Designing a minibinder against a PRC-barrel protein

The target is a PRC-barrel domain-containing protein from Clostridiaceae.

Target sequence: MITIQQLLLKISVVYLMIKIGKDIVGLPIICLEKENENIEIKDIICCKKSFRVIAFLVDEGGYFHQPKIIYFKNIKSIGEDAVVIQKQECIKSTKEYIGKFYLRKKLLGLKVITDTGDYVGNVQDILIEILTGKLLGLILTEGLFDDLVEGRPILPLQDSLYINKNSIIIPKSLNTSTLYNTGGLKKLLPLE

Starting binder sequence: MIMNDDELYIEARAAKKFLEQELKYVKSNGDVDDEEVRRIIAILEFLLSVAQDQIDFLERRRRQ

A model of the two together, with the target as the first chain:
């Protein structure tokens, strides 16, 4: 059996690519070919079928202009302090994503219940693997207590997940307690 | 430090191999009724699935 440090050294490519949505939202965009205005990640847009990030929202739009996004495939890198793109043309004005995708903002706070009616928790954030864009899971909270005392459960995503307006319904067979209380993933990731 | 796809692939495969070895060791030598052992197994299985997804993604991208 190995120490946590030995584990991190051997799998650094895996854990360094795992991020929480809150650590991506708010990151400034740096364009390598041109100085850009002060723009930043506003939201994360995920495919409902594949559970993968397809784009980042960088401008929510308004009465006078369309929303702006950057497709995930055009991201050069996601660092701790910035998101890098090659050129300004990677920023697209479009309304096409509206209504078709999960947005992180809309997932936050949703109640998670089992298909037998048991309350599990509320969505606190999303967990993303930034090489592939895969939405790894939902970070849950059962209330104020688990923010102060224990690690948070992570609900892994799979095909049997149902989302309506205010709830996420999961099979009873899912074990959402797998990662909370261990300190293992908490020590590997910056999970508050 | 930015790694190219070939370097990422080698590292992801190495991580997968290491995680498989550790998972086998824990399952063979741990008390599976112990809650801490079960949590370690779950963490390793989670990380292994992430490494496998990285490998599959990089293999797909290389074929393009």
């Amino acid at each position: 059996m190995i120490t946590i440090q030995q584990l991190l050294l051997k799998i650094s490519v895996v854990y360094l690519m795992i991020k929480i949505g809150k650590d991506i939202v708010g990151l400034p965009i740096i364009c390598l070919e041109k100085e850009n205005e002060n723009i930043e990640i506003k939201d994360i847009i995920c495919c409902k079928k594949s559970f993968r990030v397809i784009a980042f929202l960088v401008d929510e739009g308004g009465y006078f202009h369309q929303p702006k996004i950057i497709y995930f495939k055009n991201i050069k890198s996601i660092g701790e302090d910035a998101v890098v793109i090659q050129k300004q043309e990677c920023i697209k004005s479009t309304k096409e994503y509206i209504g078709k995708f999960y947005l992180r903002k809309k997932l936050l706070g949703l109640k998670v219940i089992t298909d037998t009616g048991d309350y599990v928790g509320n969505v606190q954030d999303i967990l993303i693997e930034i090489l592939t864009g895969k939405l790894l899971g939902l970070i849950l909270t059962e209330g104020l207590f688990d923010d102060l005392v224990e690690g948070r459960p992570i609900l892994p995503l799979q095909d049997s997940l149902y989302i309506n307006k205010n709830s996420i319904i999961i099979p009873k067979s899912l074990n959402t307690s797998t990662l909370y209380n261990t300190g293992g993933l908490k020590k590997l990731l910056p999970l508050e | 430090m930015i790694m190219n796809d070939d370097e990422l692939y080698i590292e992801a495969r190495a991580a997968k191999k290491f995680l498989e070895q550790e998972l086998k060791y824990v399952k063979s030598n741990g008390d599976v009724d112990d809650e801490e052992v079960r949590r370690i197994i779950a963490i390793l299985e989670f990380l292994l699935s992430v490494a496998q997804d990285q490998i599959d993604f990089l293999e797909r991208r290389r074929r393009q």

All structures and binding effects described here are predictions, not measurements.

The first change is p.Leu19Glu, in the binder's first helix, where leucine rests against target Ile11. Its predicted effect on binding: probable impairment. Glutamate only grazes Ile11, and binder Ala15 loses its contact with that residue. A charged group likely makes a poor partner for the oily isoleucine, and the starting design remains the parent.

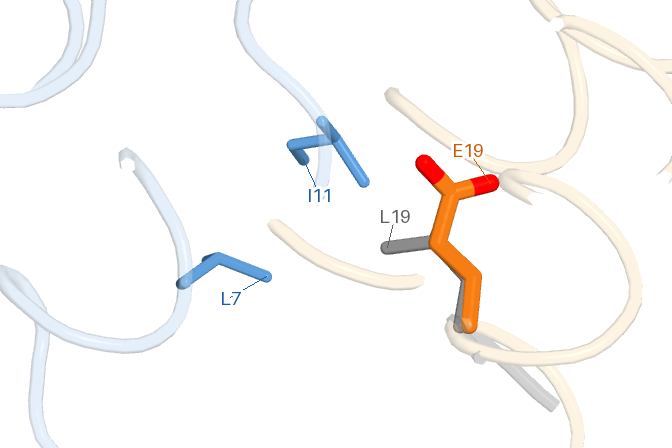
The p.Leu19Glu change near target Leu7 and Ile11, with the old side chain gray, the new one orange and target residues blue. Here and below, any dashes link polar atoms that lie close in one sampled model; the description keeps to bonds found in a majority of the models.

In the second helix, p.Arg39Thr replaces an arginine that brushes target Asn181. For this variant, predicted binding probably persists unchanged. Threonine finds no lasting partner, which suggests the arginine contributes little. The parent stays.

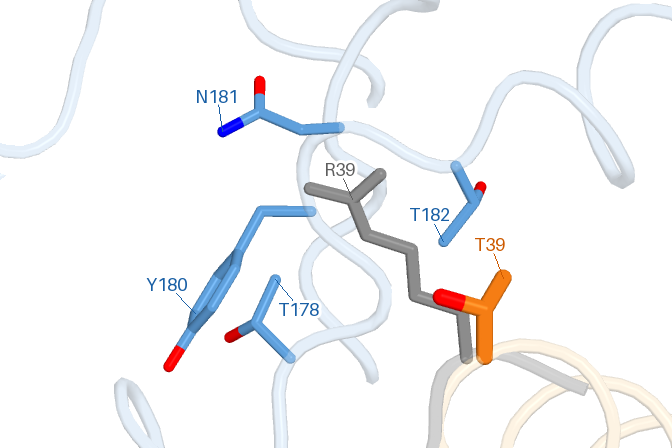
The p.Arg39Thr change near target Thr178, Tyr180 and Asn181.

Further along that helix, p.Phe46Arg replaces a ring nestled against target Leu136 and Leu185. Our model suggests that it severely hinders recognition of the target. Arginine hydrogen-bonds to the Leu136 backbone and meets target Pro156, but the binder shifts and its first helix loses contacts. A hydrogen bond apparently cannot replace hydrophobic packing here.

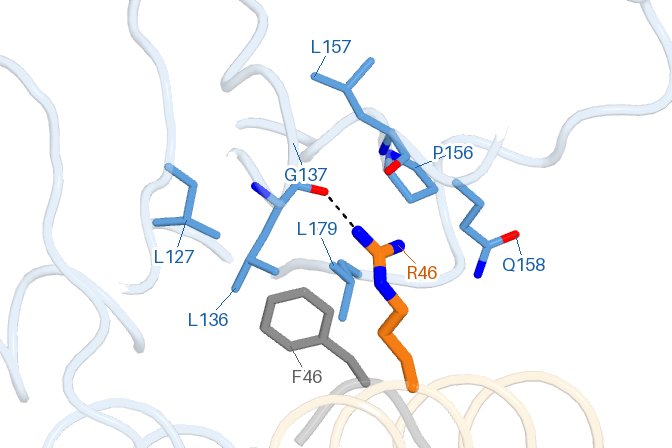
The p.Phe46Arg change near target Leu127, Leu136 and Pro156.

Next, p.Tyr25Thr removes a first-helix ring that leans on target Met1. The computed verdict: probably a wash. Threonine makes no stable contact, so this interaction seems dispensable, though the parent keeps its tyrosine.

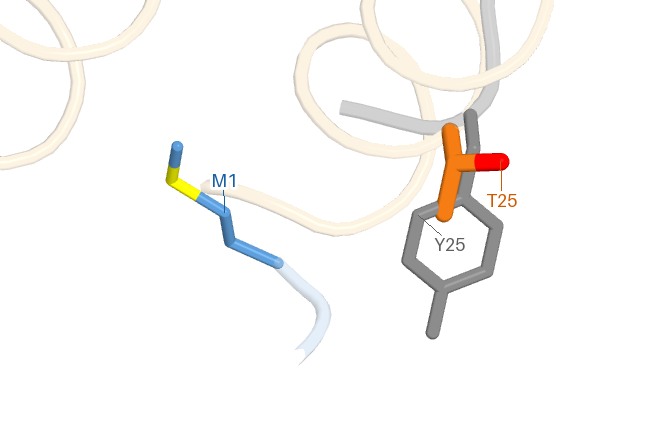
The p.Tyr25Thr change near target Met1.

The p.Glu11Asp change shortens a first-helix acid lying against target Val13. Modelled binding probably holds steady. Aspartate still reaches Val13, suggesting that the extra length is unnecessary.

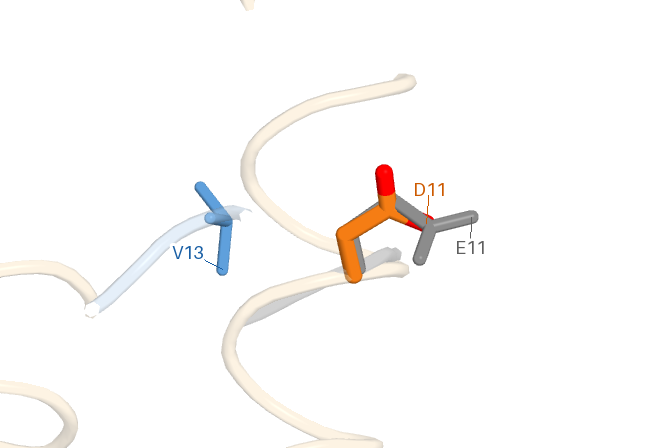
The p.Glu11Asp change near target Val13.

At the same spot beside target Val13, p.Glu11Gln removes the charge. Our model suggests that recognition is essentially unaffected. Glutamine preserves the contact, so the negative charge seems optional too. The parent retains Glu11.

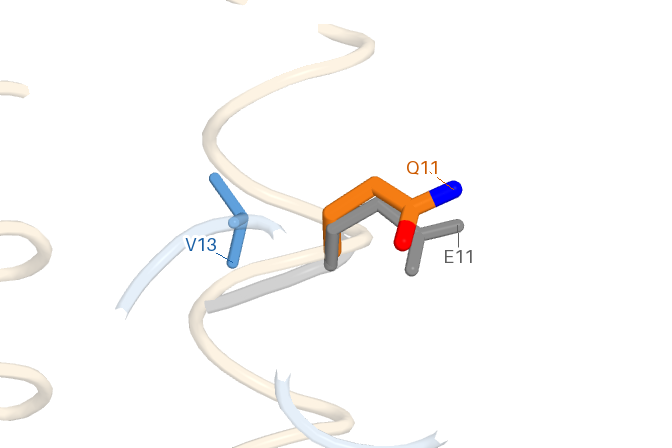
The p.Glu11Gln change near target Val13.

The p.Ala12Gly/p.Leu44Thr/p.Phe46Arg variant alters both helices. In the parent, Ala12 and Leu44 skim target Val13 and Leu7 respectively, while Phe46 presses on target Leu136 and Leu185. The prediction: probable severe impairment. No reliable bound arrangement emerges, so new contacts cannot be read. Arg46, already damaging alone, is a plausible cause, though glycine and threonine may also weaken the helices.

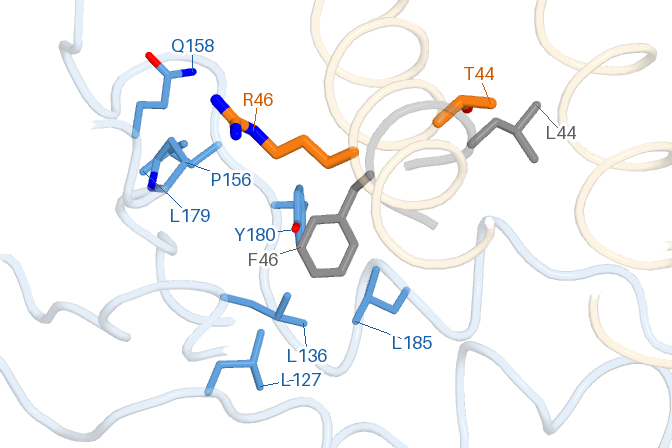
The p.Leu44Thr/p.Phe46Arg changes with target Leu127, Leu136, Leu179 and Leu185.

With p.Ala12Leu, a larger side chain replaces the first-helix alanine that just reaches target Val13. For this variant, predicted binding probably improves. Leucine settles against target Val13 and Val14, and binder Leu8 gains contacts with target Met17 and Leu131. The added bulk likely fills space along a hydrophobic target helix. This variant becomes the parent.

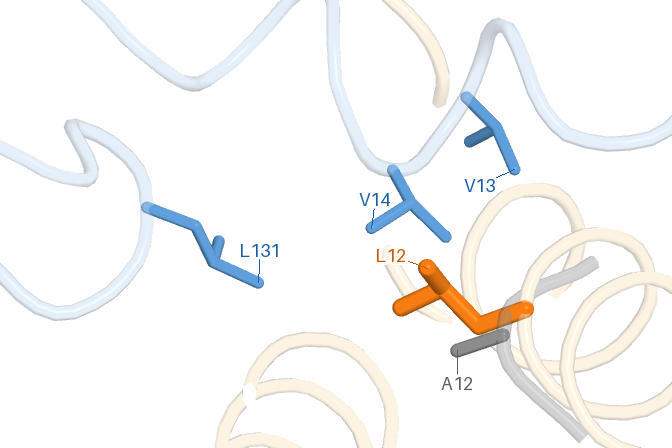
The p.Ala12Leu change near target Val13, Val14 and Leu131.

In this parent, Arg39 has no consistent target partner, and p.Arg39Gln swaps it for a neutral amide. Our model suggests that this enhances recognition. Glutamine only brushes target Leu185, and binder Leu12 loses touch with target Val14, so the contacts do not explain the gain. Gln39 is carried forward with Leu12.

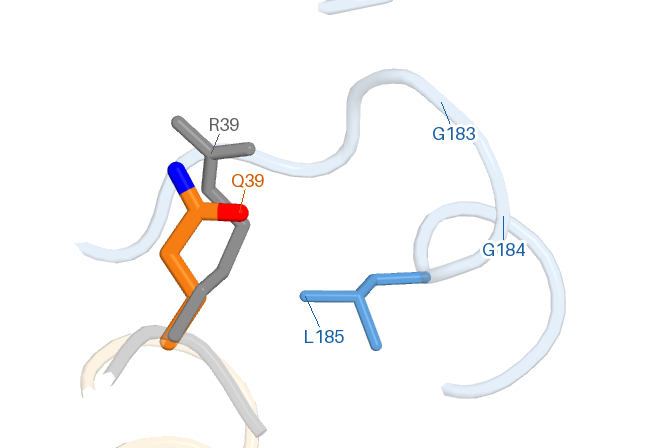
The p.Arg39Gln change near target Gly183, Gly184 and Leu185.

Next comes p.Phe18Ala/p.Ile40Glu/p.Gln54Asn. On the binder's first helix, Phe18 covers target Ile2, Leu7 and Lys10. On its second, Ile40 grazes target Leu185, while Gln54 meets target Val14, Glu129 and Leu131, hydrogen-bonding to the glutamate. The computed effect on binding: probable improvement.

Ala18 retains only target Lys10, Glu40 lies against target Leu185, and Asn54 contacts target Met17, Glu129 and Leu131 without the hydrogen bond. Elsewhere, binder Gln39 bonds to the backbone of target Thr178, and binder Leu47 meets target Tyr15. The second helix may sit more snugly, but no single change can take the credit. All three enter the parent.

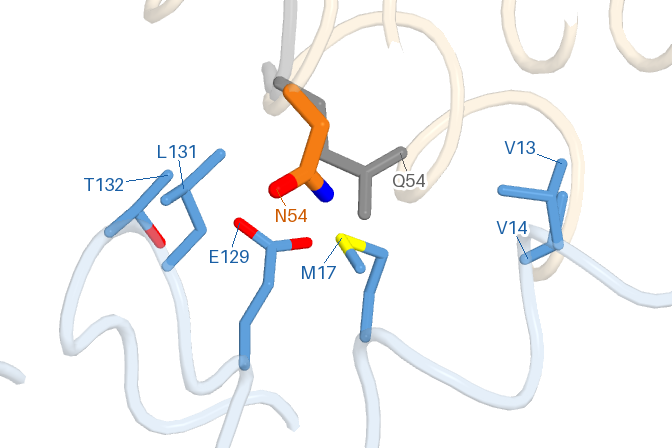
The p.Gln54Asn change near target Val14, Met17, Glu129 and Leu131.

The p.Phe46Val change shrinks a side chain now surrounded by target Leu127, Leu136, Leu179 and Leu189. Modelled binding probably deteriorates sharply. Of those leucines, valine reaches only Leu179, and faintly. Together with the arginine result, this suggests that the pocket needs both bulk and hydrophobicity. The parent keeps Phe46.

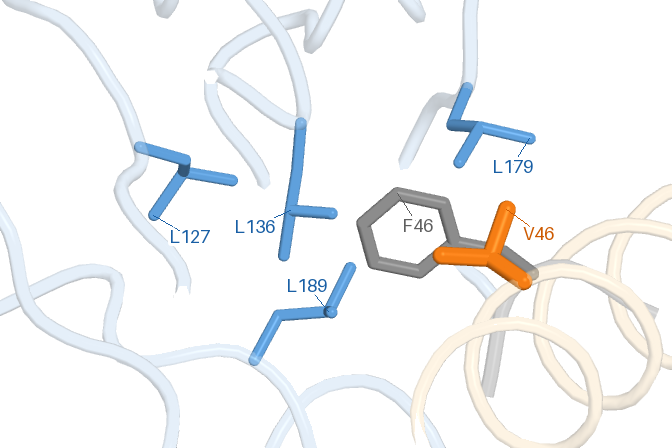
The p.Phe46Val change among target Leu127, Leu136, Leu179 and Leu189.

In the binder's opening loop, p.Met1Gln replaces a methionine touching target Met17. Our model suggests that it makes little difference to recognition. Glutamine loses the contact, which is perhaps worth little at a flexible chain end. The change is not kept.

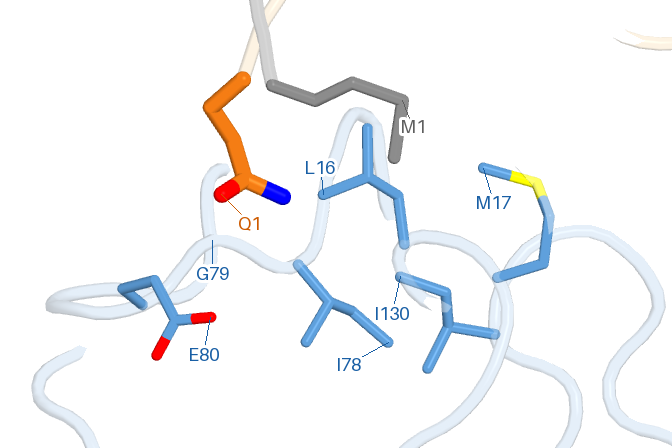
The p.Met1Gln change near target Leu16, Met17 and Ile130.

The p.Leu12Ser change puts a small polar residue where the first-helix leucine meets target Val13. The predicted result: probable impairment. Serine scarcely reaches the valine. Since alanine also trails leucine, a larger nonpolar side chain seems to suit this position, and Leu12 stays.

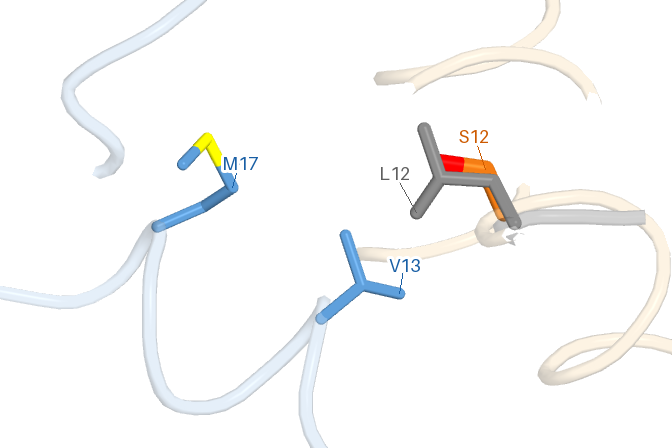
The p.Leu12Ser change near target Val13 and Met17.

The p.Glu11Arg/p.Leu19Ala/p.Ile43Glu variant spans both helices. The parent's Glu11 touches target Val13, its Leu19 touches target Ile11, and its Ile43 sits among target Leu179, Leu188 and Leu189. For this variant, predicted binding probably deteriorates. Arg11 keeps its contact, Ala19 hardly reaches Ile11, and Glu43 trades the leucines for a hydrogen bond to target Tyr15. Lost hydrophobic packing at binder position 19, 43 or both is the likely cost, and the parent stands.

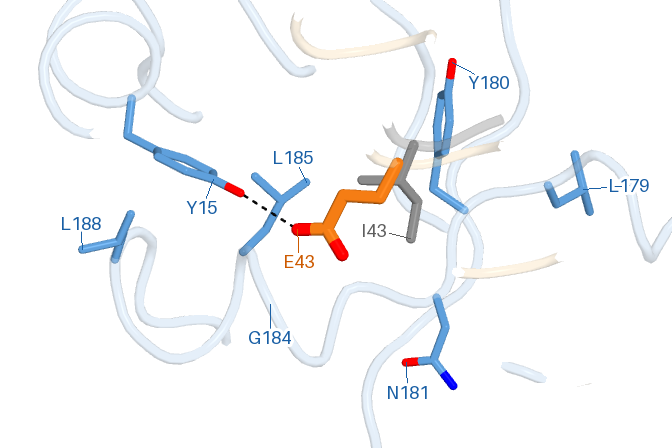
The p.Ile43Glu change near target Tyr15, Leu179 and Leu188.

The p.Gln21Glu change adds charge at a first-helix position with no regular target contact. Our model suggests that recognition stays about the same. Glutamate finds no partner either, presumably because the position lies outside the interface, and it is not adopted.

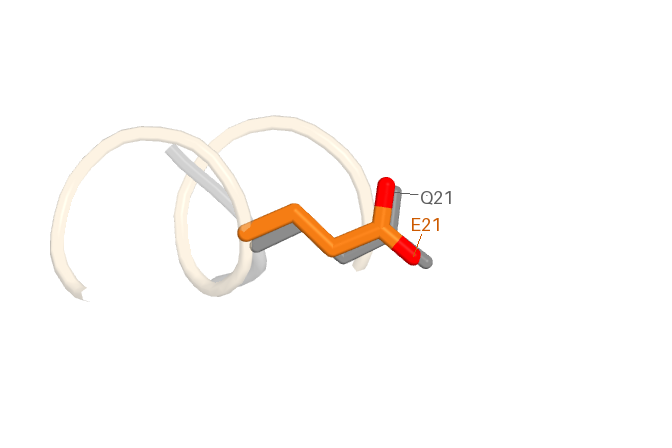
The p.Gln21Glu change, with no target residue close enough to draw.

Now p.Glu11Arg comes alone, reversing the charge beside target Val13. The modelled effect: probably a wash. Arginine holds the contact, as aspartate and glutamine do, so charge seems unimportant here. This points to the other two changes as the trouble in p.Glu11Arg/p.Leu19Ala/p.Ile43Glu. The parent is unchanged.

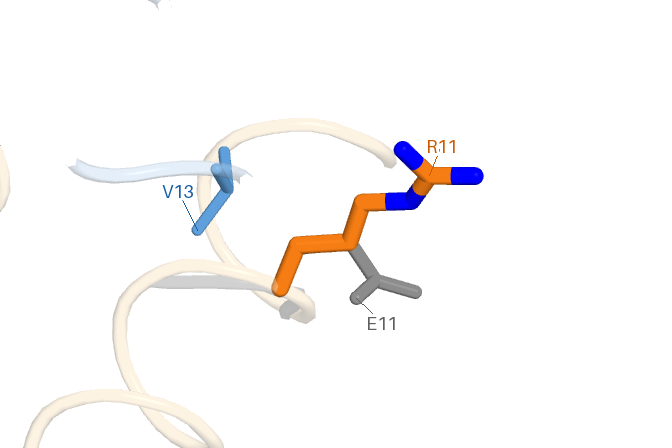
The p.Glu11Arg change near target Val13.

The p.Glu36Tyr/p.Gln39Phe/p.Val50Met variant enlarges three second-helix residues. In the parent, Glu36 rests on target Leu185, Gln39 hydrogen-bonds to the backbone of target Thr178 and Tyr180, and Val50 fits among target Val14, Ile18, Glu129 and Leu136. Predicted binding probably deteriorates greatly.

Tyr36 has no stable partner, Phe39 lies against target Tyr180, Asn181 and Gly184 without the hydrogen bonds, and Met50 adds target Met17 to valine's contacts. Lost backbone bonds or crowding around Met50 could be responsible, but the effects cannot be separated. None of the changes is kept.

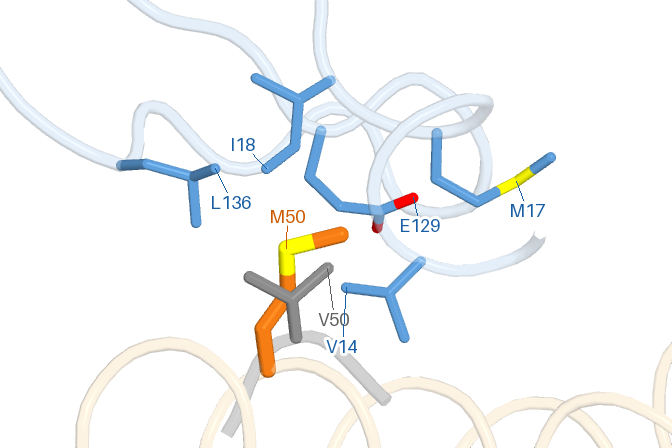
The p.Val50Met change among target Val14, Met17, Ile18, Glu129 and Leu136.

In p.Leu19Arg/p.Phe46Asn/p.Asn54Leu, the binder residues replaced are the leucine on target Ile11, the phenylalanine in the target's leucine pocket, and the asparagine beside target Met17, Glu129 and Leu131. Our model suggests that the combination strongly hinders recognition. The binder cannot be placed with confidence, leaving its contacts unknown. Polar residues at positions 19 and 46 are plausible causes given the earlier variants, while the effect of Leu54 is unresolved.

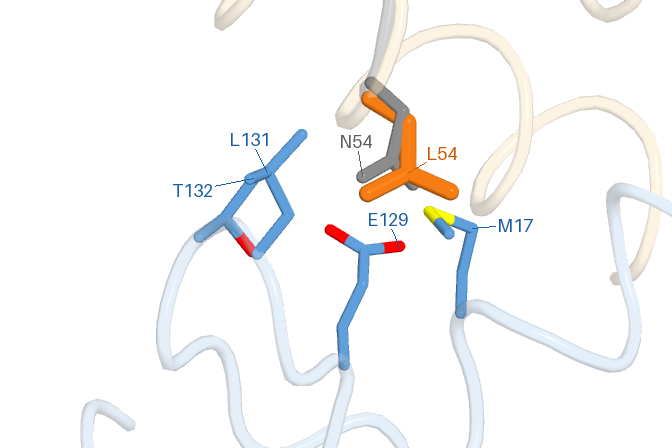
The p.Asn54Leu change, laid onto the parent's pose, near target Met17, Glu129, Leu131 and Thr132.

The best design overall carries p.Ala12Leu/p.Phe18Ala/p.Arg39Gln/p.Ile40Glu/p.Gln54Asn. It is predicted to bind far better than the starting design, with a confidently modelled interface.

Final binder sequence: MIMNDDELYIELRAAKKALEQELKYVKSNGDVDDEEVRQEIAILEFLLSVAQDNIDFLERRRRQ

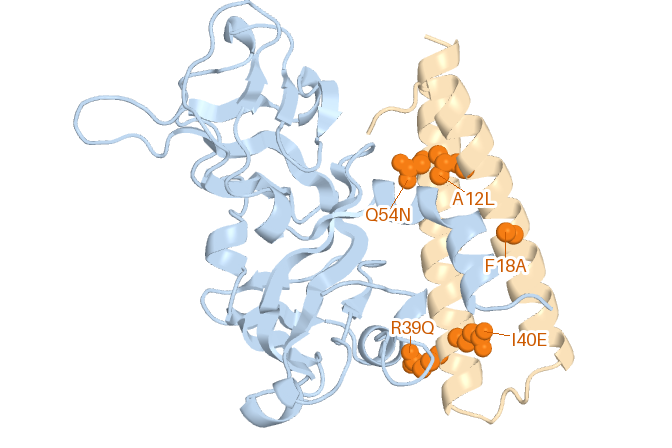
The final complex, with the target pale blue, the binder pale orange and side chains that differ from the start as orange spheres.

The predictions favor a binder that covers two hydrophobic areas of this target. One is the pocket of target Leu127, Leu136, Leu179 and Leu189, which suits a large nonpolar side chain such as binder Phe46, with binder Ile43 likely helping alongside. The other is the target helix bearing Ile11 and Val13, best met by leucines at binder positions 19 and 12. Small or charged replacements at these sites are the main thing to avoid, above all at position 46.

Around that core, the predictions favor glutamine at binder position 39, where it can hydrogen-bond to the target backbone. Binder Ala18, Glu40 and Asn54 are supported only as a set, and bulkier residues at 36, 39 and 50 are disfavored as a set. Binder positions 1, 11, 21 and 25 tolerate the polar replacements tried, with little effect on predicted binding.